# Designing a minibinder for a Dokdonia protein

The target is a putative pterin-4-alpha-carbinolamine dehydratase from Dokdonia.

Target sequence: MKLTDDQINNRLEDFPDWEYDDNAIHTTIEFENFREVFATMTRIAFECEKMDHHPTWTNTYNELEISLNTHDADGVTEKDFDLAAAIDDILGA

Starting binder sequence: SEYEQMLAERQAYIERVRGEIAEIEADLAAVAGQLNEKQQKLLAKIEATIAELKGLLDTVDLADSAQMFPVRRVRIRLIPRFKKLMKSVAETNQ

This is the structural model for those sequences.
Amino acid sequence: MKLTDDQINNRLEDFPDWEYDDNAIHTTIEFENFREVFATMTRIAFECEKMDHHPTWTNTYNELEISLNTHDADGVTEKDFDLAAAIDDILGA
Amino acid sequence: SEYEQMLAERQAYIERVRGEIAEIEADLAAVAGQLNEKQQKLLAKIEATIAELKGLLDTVDLADSAQMFPVRRVRIRLIPRFKKLMKSVAETNQ
């Protein structure tokens, strides 16, 4: 179910590394090197398959940009925040 | 050695981050008396981010990758928040 702008902004209070823009939530991560980016993307990919929910993302050398929304809802849903939480756990672990 | 190069690169990164903080603080000081209520809330978030980052910088062990990552994580938040405030200030002044 598509979240309202107010609901999204309230949820983001618990996600300080994520921002809402352009009908999606976004984060950018800077790693020390490409090897760490690729390994981390692999770990994230396993979670995406487990959750059946997949990001738009772009890797440029040591940076990874991730954007999440729910296409079927034409907006941001709780699935997007569930995946964002899983991504944050991988980054923190 | 690779170890010495890694430490040098991390040190250079830390110095760059300190320079960025100083530049942002100077720009914030220049506009601080001009902010509406919404902009003041955003300034508070930026100041909290700077305080968190300074705390990390003061204690980071450059030999420990696990301590370097939070520095990178918090720093990457700071720049967009700062740009958002400065854009908002510029729009208000038009």

Every structure and binding outcome described here is computed, not measured.

## 1. What does R72K do to the starting design?

The binder's R72, on helix 3, rests against target E30 and E32 and forms a salt bridge with E32. With lysine there, the model rates the candidate far less likely to bind, so the starting design remains the running best. No reliable bound arrangement emerges. Lysine keeps the charge, which suggests that positive charge alone is not enough at this position.

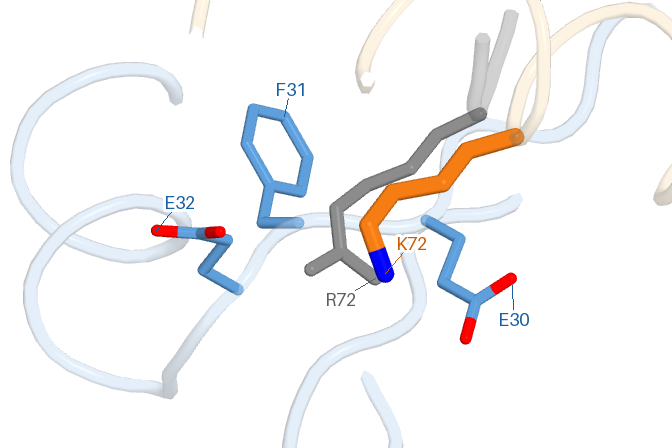
R72K near target E30, F31 and E32, with the old side chain in gray, the new one in orange and target residues in blue. These views use one predicted model apiece and draw its polar contacts as dashes; a bond that most other predictions lack is treated as absent in the text.

## 2. How does R16K/R72G/P80L/R81Q fare?

Besides R72, this candidate replaces binder R16, which grazes target E30; P80, which has no lasting contact; and R81, which hydrogen-bonds to the backbone of target P16. The predicted chance of binding is about the same, and the replacements are not kept.

Of the new residues, only L80 reaches the target, brushing E19. Binder Y13 stops packing against target E30, while binder R73 trades its hydrogen bond to target T28 for packing against I29. The contacts do not explain why glycine at 72 is tolerated when lysine is not, though another replacement may compensate.

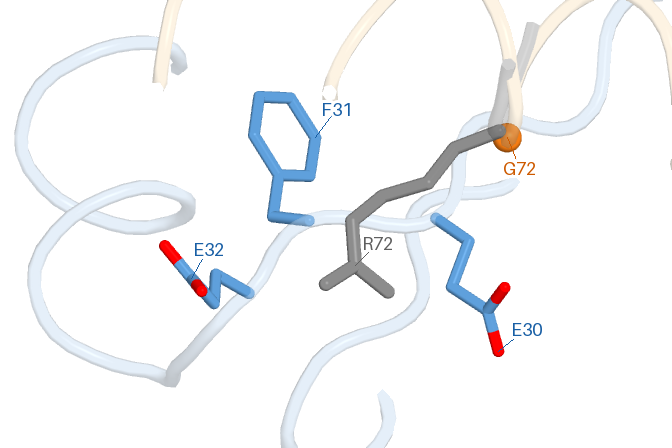
R72G beside target E30, F31 and E32.

## 3. What happens with P80M?

Binder P80 sits in helix 3 and makes no lasting contact with the target. By the model, this candidate is far more likely to bind, and it becomes the running best.

M80 only brushes target E19, and binder I76 now also leans on target E30. These additions seem small for so large a gain. Proline lacks the backbone NH that a helix uses for hydrogen bonding, so removing it may steady the main binding helix.

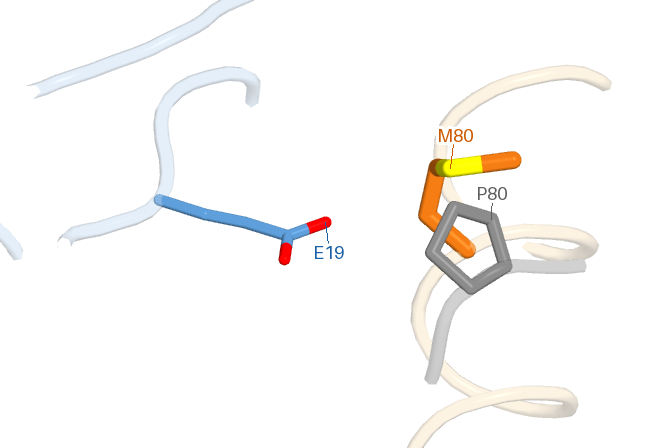
P80M beside target E19.

## 4. What is the effect of F69Y?

Binder F69, on helix 3, nestles against the target's hydrophobic I29, F31 and L91. Tyrosine makes binding less likely in the model, so phenylalanine stays. Y69 contacts target L91 and G92 but loses I29 and F31. Its hydroxyl is probably costly to bury in this nonpolar patch, which would push the ring aside.

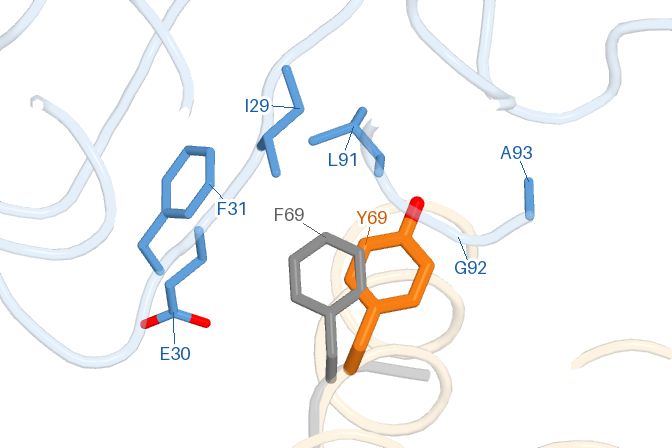
F69Y among target I29, F31, L91 and G92.

## 5. What comes of R75K?

Binder R75, also on helix 3, forms a salt bridge with target E30. The model finds the candidate about as likely to bind as the running best, which keeps its arginine. K75 makes the same salt bridge, so either positive side chain appears to serve.

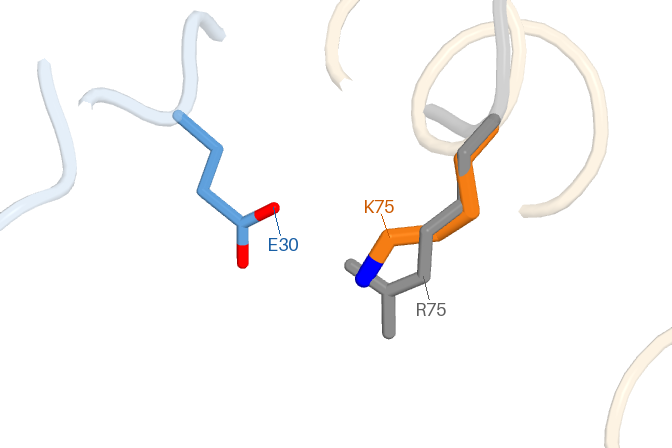
R75K beside target E30.

## 6. How does R16L/R72K/R73K/R77V compare?

In the running best, R16 grazes target E30, while R72 pairs with target E30 and E32 and lies against F31. Binder R73 forms salt bridges with target D17 and D88 and hydrogen bonds to T27 and the T28 backbone. Binder R77 rests on target P16 and pairs with D17.

Binding is predicted to be far less likely, and the candidate is dropped. The model cannot place it with confidence. R72K is damaging alone and may account for this, so the cost of the other replacements is unknown.

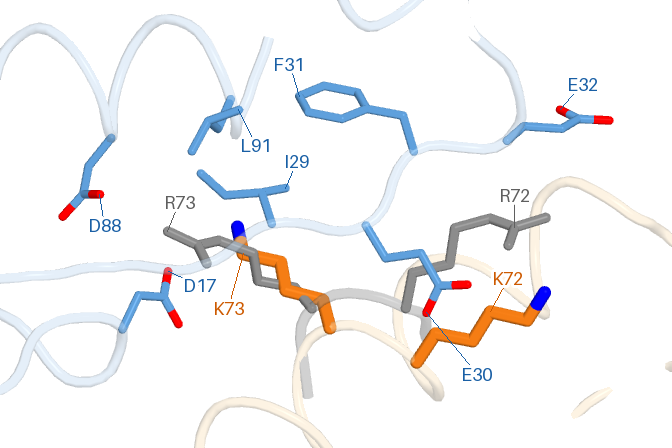
R73K and R72K near target D17, E30, E32 and D88.

## 7. What does F69L/R72K/R75T/M80A do?

All four positions lie on binder helix 3. F69 covers the target's hydrophobic patch, R72 pairs with target E30 and E32, R75 with E30, and M80 brushes target E19. The model judges this candidate much less likely to bind, and the running best stands.

There is no dependable complex to inspect. A smaller side chain at 69 and the loss of charge at 75 could contribute, but R72K again clouds the comparison.

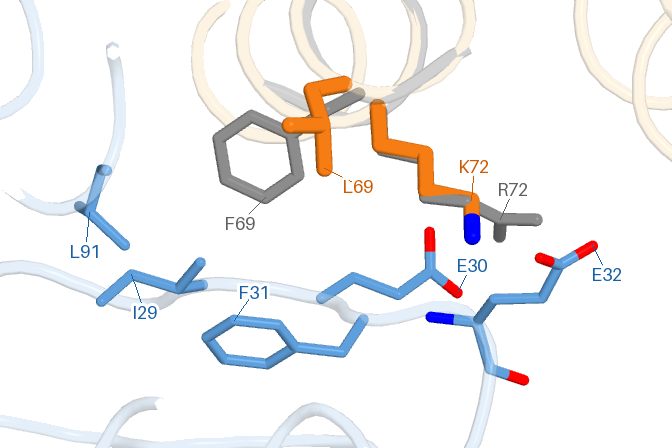
F69L and R72K, overlaid on the earlier design's pose, near target I29, F31, E32 and L91.

## 8. What follows from R10N/R72L/R77H/R81V?

Binder R10, on helix 1, forms a salt bridge with target E32. On helix 3, R72 pairs with target E30 and E32, R77 pairs with target D17, and R81 skims target P16. The candidate comes out far less likely to bind by the model and is set aside.

Its position on the target is uncertain. Stripping four arginines from the face that meets an acidic surface plausibly weakens the attraction, though no single replacement can be blamed.

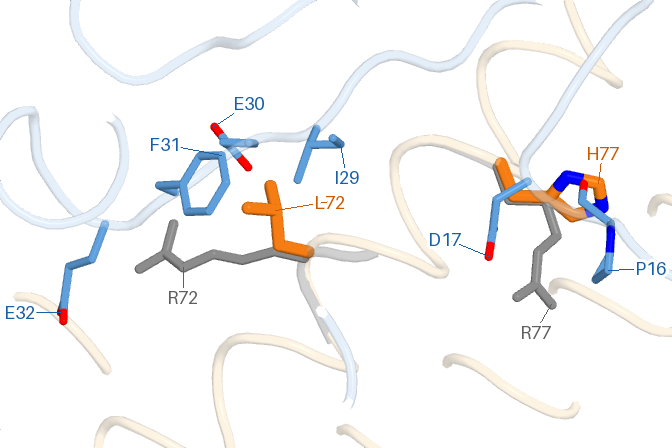
R72L and R77H, overlaid on the earlier design's pose, near target P16, D17, E30 and E32.

## 9. What does R81Q do on its own?

Binder R81 has only a glancing contact with target P16. Glutamine leaves the modelled likelihood of binding essentially unchanged, and the running best is retained. Q81 has no lasting contact here, which suggests that this arginine contributes little.

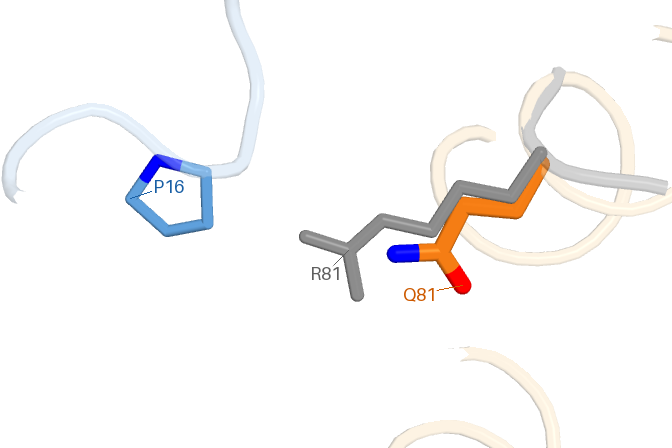
R81Q beside target P16.

## 10. How does T49S/A51V/I76M/R81Q turn out?

Binder T49 and A51, on helix 2, do not engage the target. On helix 3, I76 lies against target T28 and E30, and R81 skims target P16. Together the replacements make the candidate more likely to bind, by the model, and all four pass into the new running best.

S49 and V51 stay out of contact, while M76 and Q81 keep their predecessors' partners. Packing grows nearby, with binder R72 against target E30 and binder R77 and M80 against target D17. Flexible, unbranched methionine at 76 may let the helix settle more snugly, but no candidate tests that replacement alone.

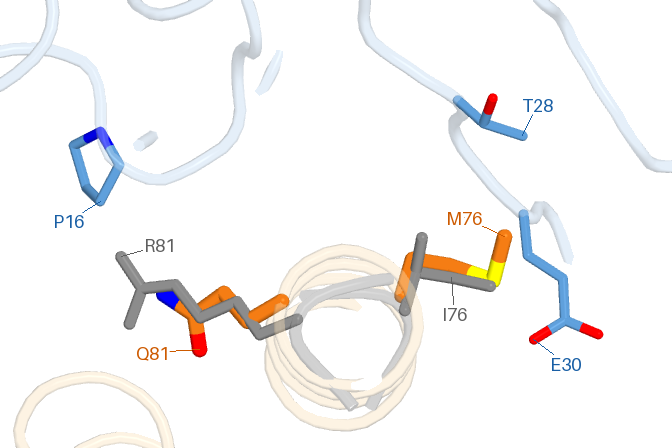
I76M and R81Q near target P16, T28 and E30.

## 11. What is the result of R77E?

Binder R77 lies against target P16 and D17 and forms a salt bridge with D17. Reversing its charge makes binding far less likely in the prediction, so arginine stays. The model settles on no trustworthy complex. Glutamate cannot make that salt bridge and probably repels the target's aspartate.

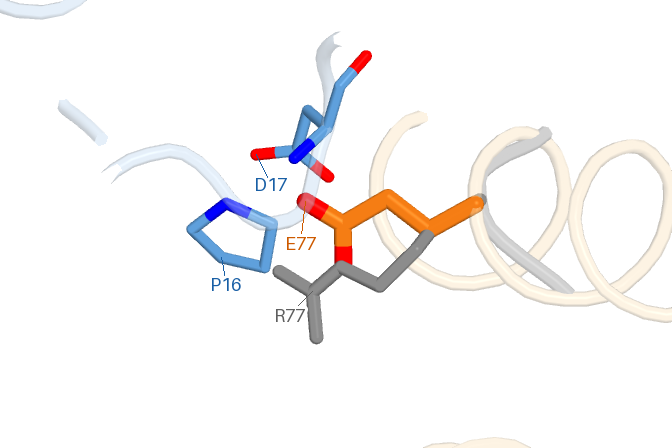
R77E, overlaid on the earlier design's pose, beside target P16 and D17.

## 12. What happens with R10Y/Y13H/R72Y/R77E?

On binder helix 1, R10 pairs with target E32, and Y13 both packs against and hydrogen-bonds to target E30. On helix 3, R72 spans target E30, F31 and E32, and R77 holds target P16 and D17. According to the model, the candidate is much less likely to bind, and it is discarded.

Its contacts cannot be read reliably. R77E may suffice to explain the drop, so little is learned about the other positions.

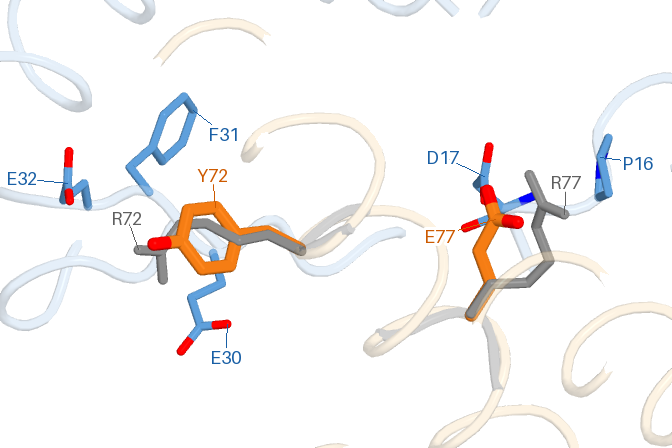
R72Y and R77E, overlaid on the earlier design's pose, near target P16, D17, E30 and E32.

## 13. How does M6Y/F69L/R75E/R77E fare?

Binder M6, on helix 1, grazes target E32, and binder F69 covers the hydrophobic patch. Binder R75 and R77 pair with target E30 and D17, respectively. The computed likelihood of binding falls sharply, leaving the running best in place.

No convincing bound arrangement is found. Both new glutamates would face acidic residues, so repulsion is a likely cause. With R77E present, the effects of the other replacements cannot be separated.

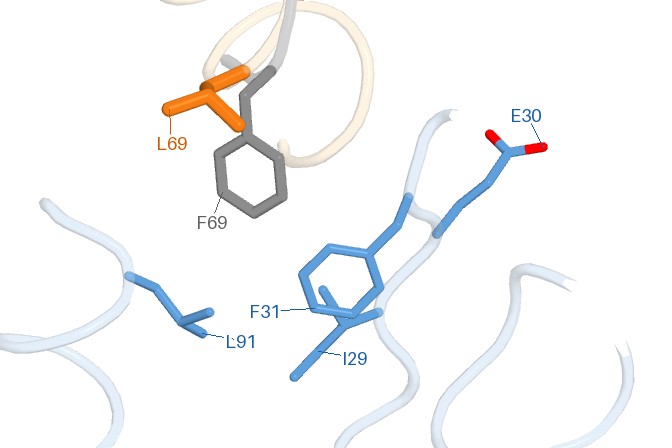
F69L, overlaid on the earlier design's pose, near target I29, F31 and L91.

## 14. What does T92S do?

Binder T92 sits near the end of helix 3 and does not engage the target. The model sees binding as about equally likely, and the replacement is not adopted. S92 also makes no lasting contact, so the missing methyl group presumably matters little.

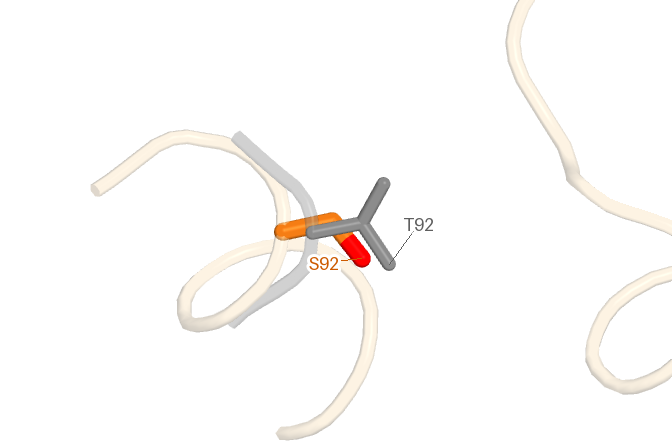
T92S, with no target residue close enough to draw.

## 15. What is the effect of S49T?

This restores the starting residue on binder helix 2, where S49 has no lasting target contact. The predicted chance of binding holds roughly level, and the running best keeps serine. T49 is likewise out of contact. The gain in candidate 10 therefore probably owes little to T49S.

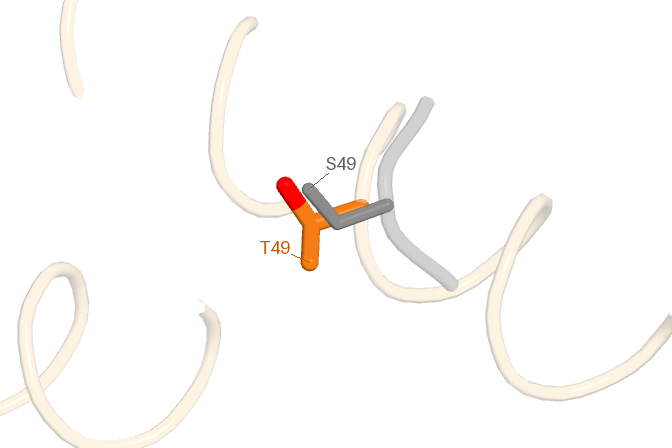
S49T, with no target residue near enough to show.

## 16. What comes of M80R?

Binder M80 now lies against target D17, W18 and E19. With arginine, the candidate is less likely to bind by the model, so methionine stays.

R80 forms a salt bridge with target E19, hydrogen-bonds to the backbone of P16 and D17, and still packs against D17 and E19, but it loses W18. Binder R72 and R77 also stop packing against target E30 and D17, respectively. The new polar contacts seem not to repay the lost fit.

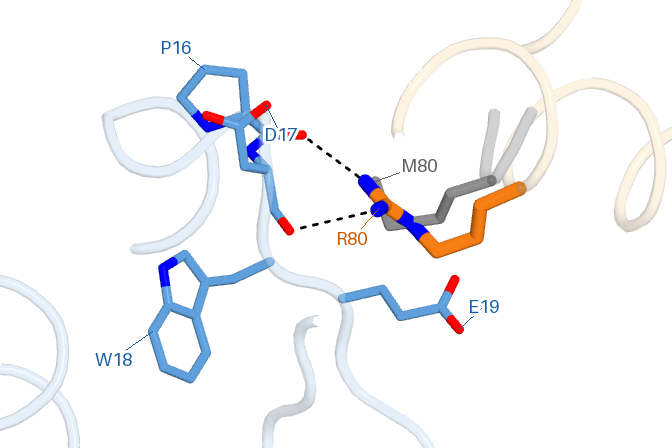
M80R near target P16, D17, W18 and E19.

## Which design stands at the end?

The overall best is candidate 10, which carries T49S/A51V/I76M/P80M/R81Q relative to the start. The model rates it far more likely to bind than the starting design and is confident about its interface.

Final binder sequence: SEYEQMLAERQAYIERVRGEIAEIEADLAAVAGQLNEKQQKLLAKIEASIVELKGLLDTVDLADSAQMFPVRRVRMRLIMQFKKLMKSVAETNQ

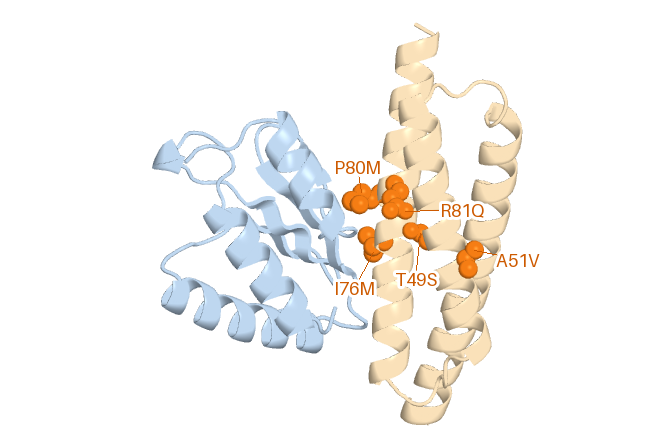
The whole final complex, with the target in pale blue, the binder in pale orange and side chains that differ from the start as orange spheres.

## What does this target want from a binder?

The predictions favor a helix 3 that sets positive side chains against the target's acidic residues. Binder R72 meets target E30 and E32, R73 meets D17 and D88, R75 meets E30, and R77 meets D17. Lysine serves at 75 but not at 72, although glycine at 72 is tolerated in one combination. Binder R10, Y13 and K45 add contacts with target E32, E30 and E13, respectively, but like R73 they are never tested alone.

Between the charges, the model favors nonpolar packing: phenylalanine at binder 69 against target I29, F31 and L91, and methionine at 80 against target D17, W18 and E19. Methionine at 76, against target T28 and E30, belongs to a favorable set of replacements. Binder positions 49, 81 and 92 accept the single replacements tried.

The predictions argue against glutamate at 77, tyrosine at 69, proline or arginine at 80, and removing several salt-bridging arginines at once. Even on this acidic surface, an extra salt bridge is not favored when it comes with a loss of packing.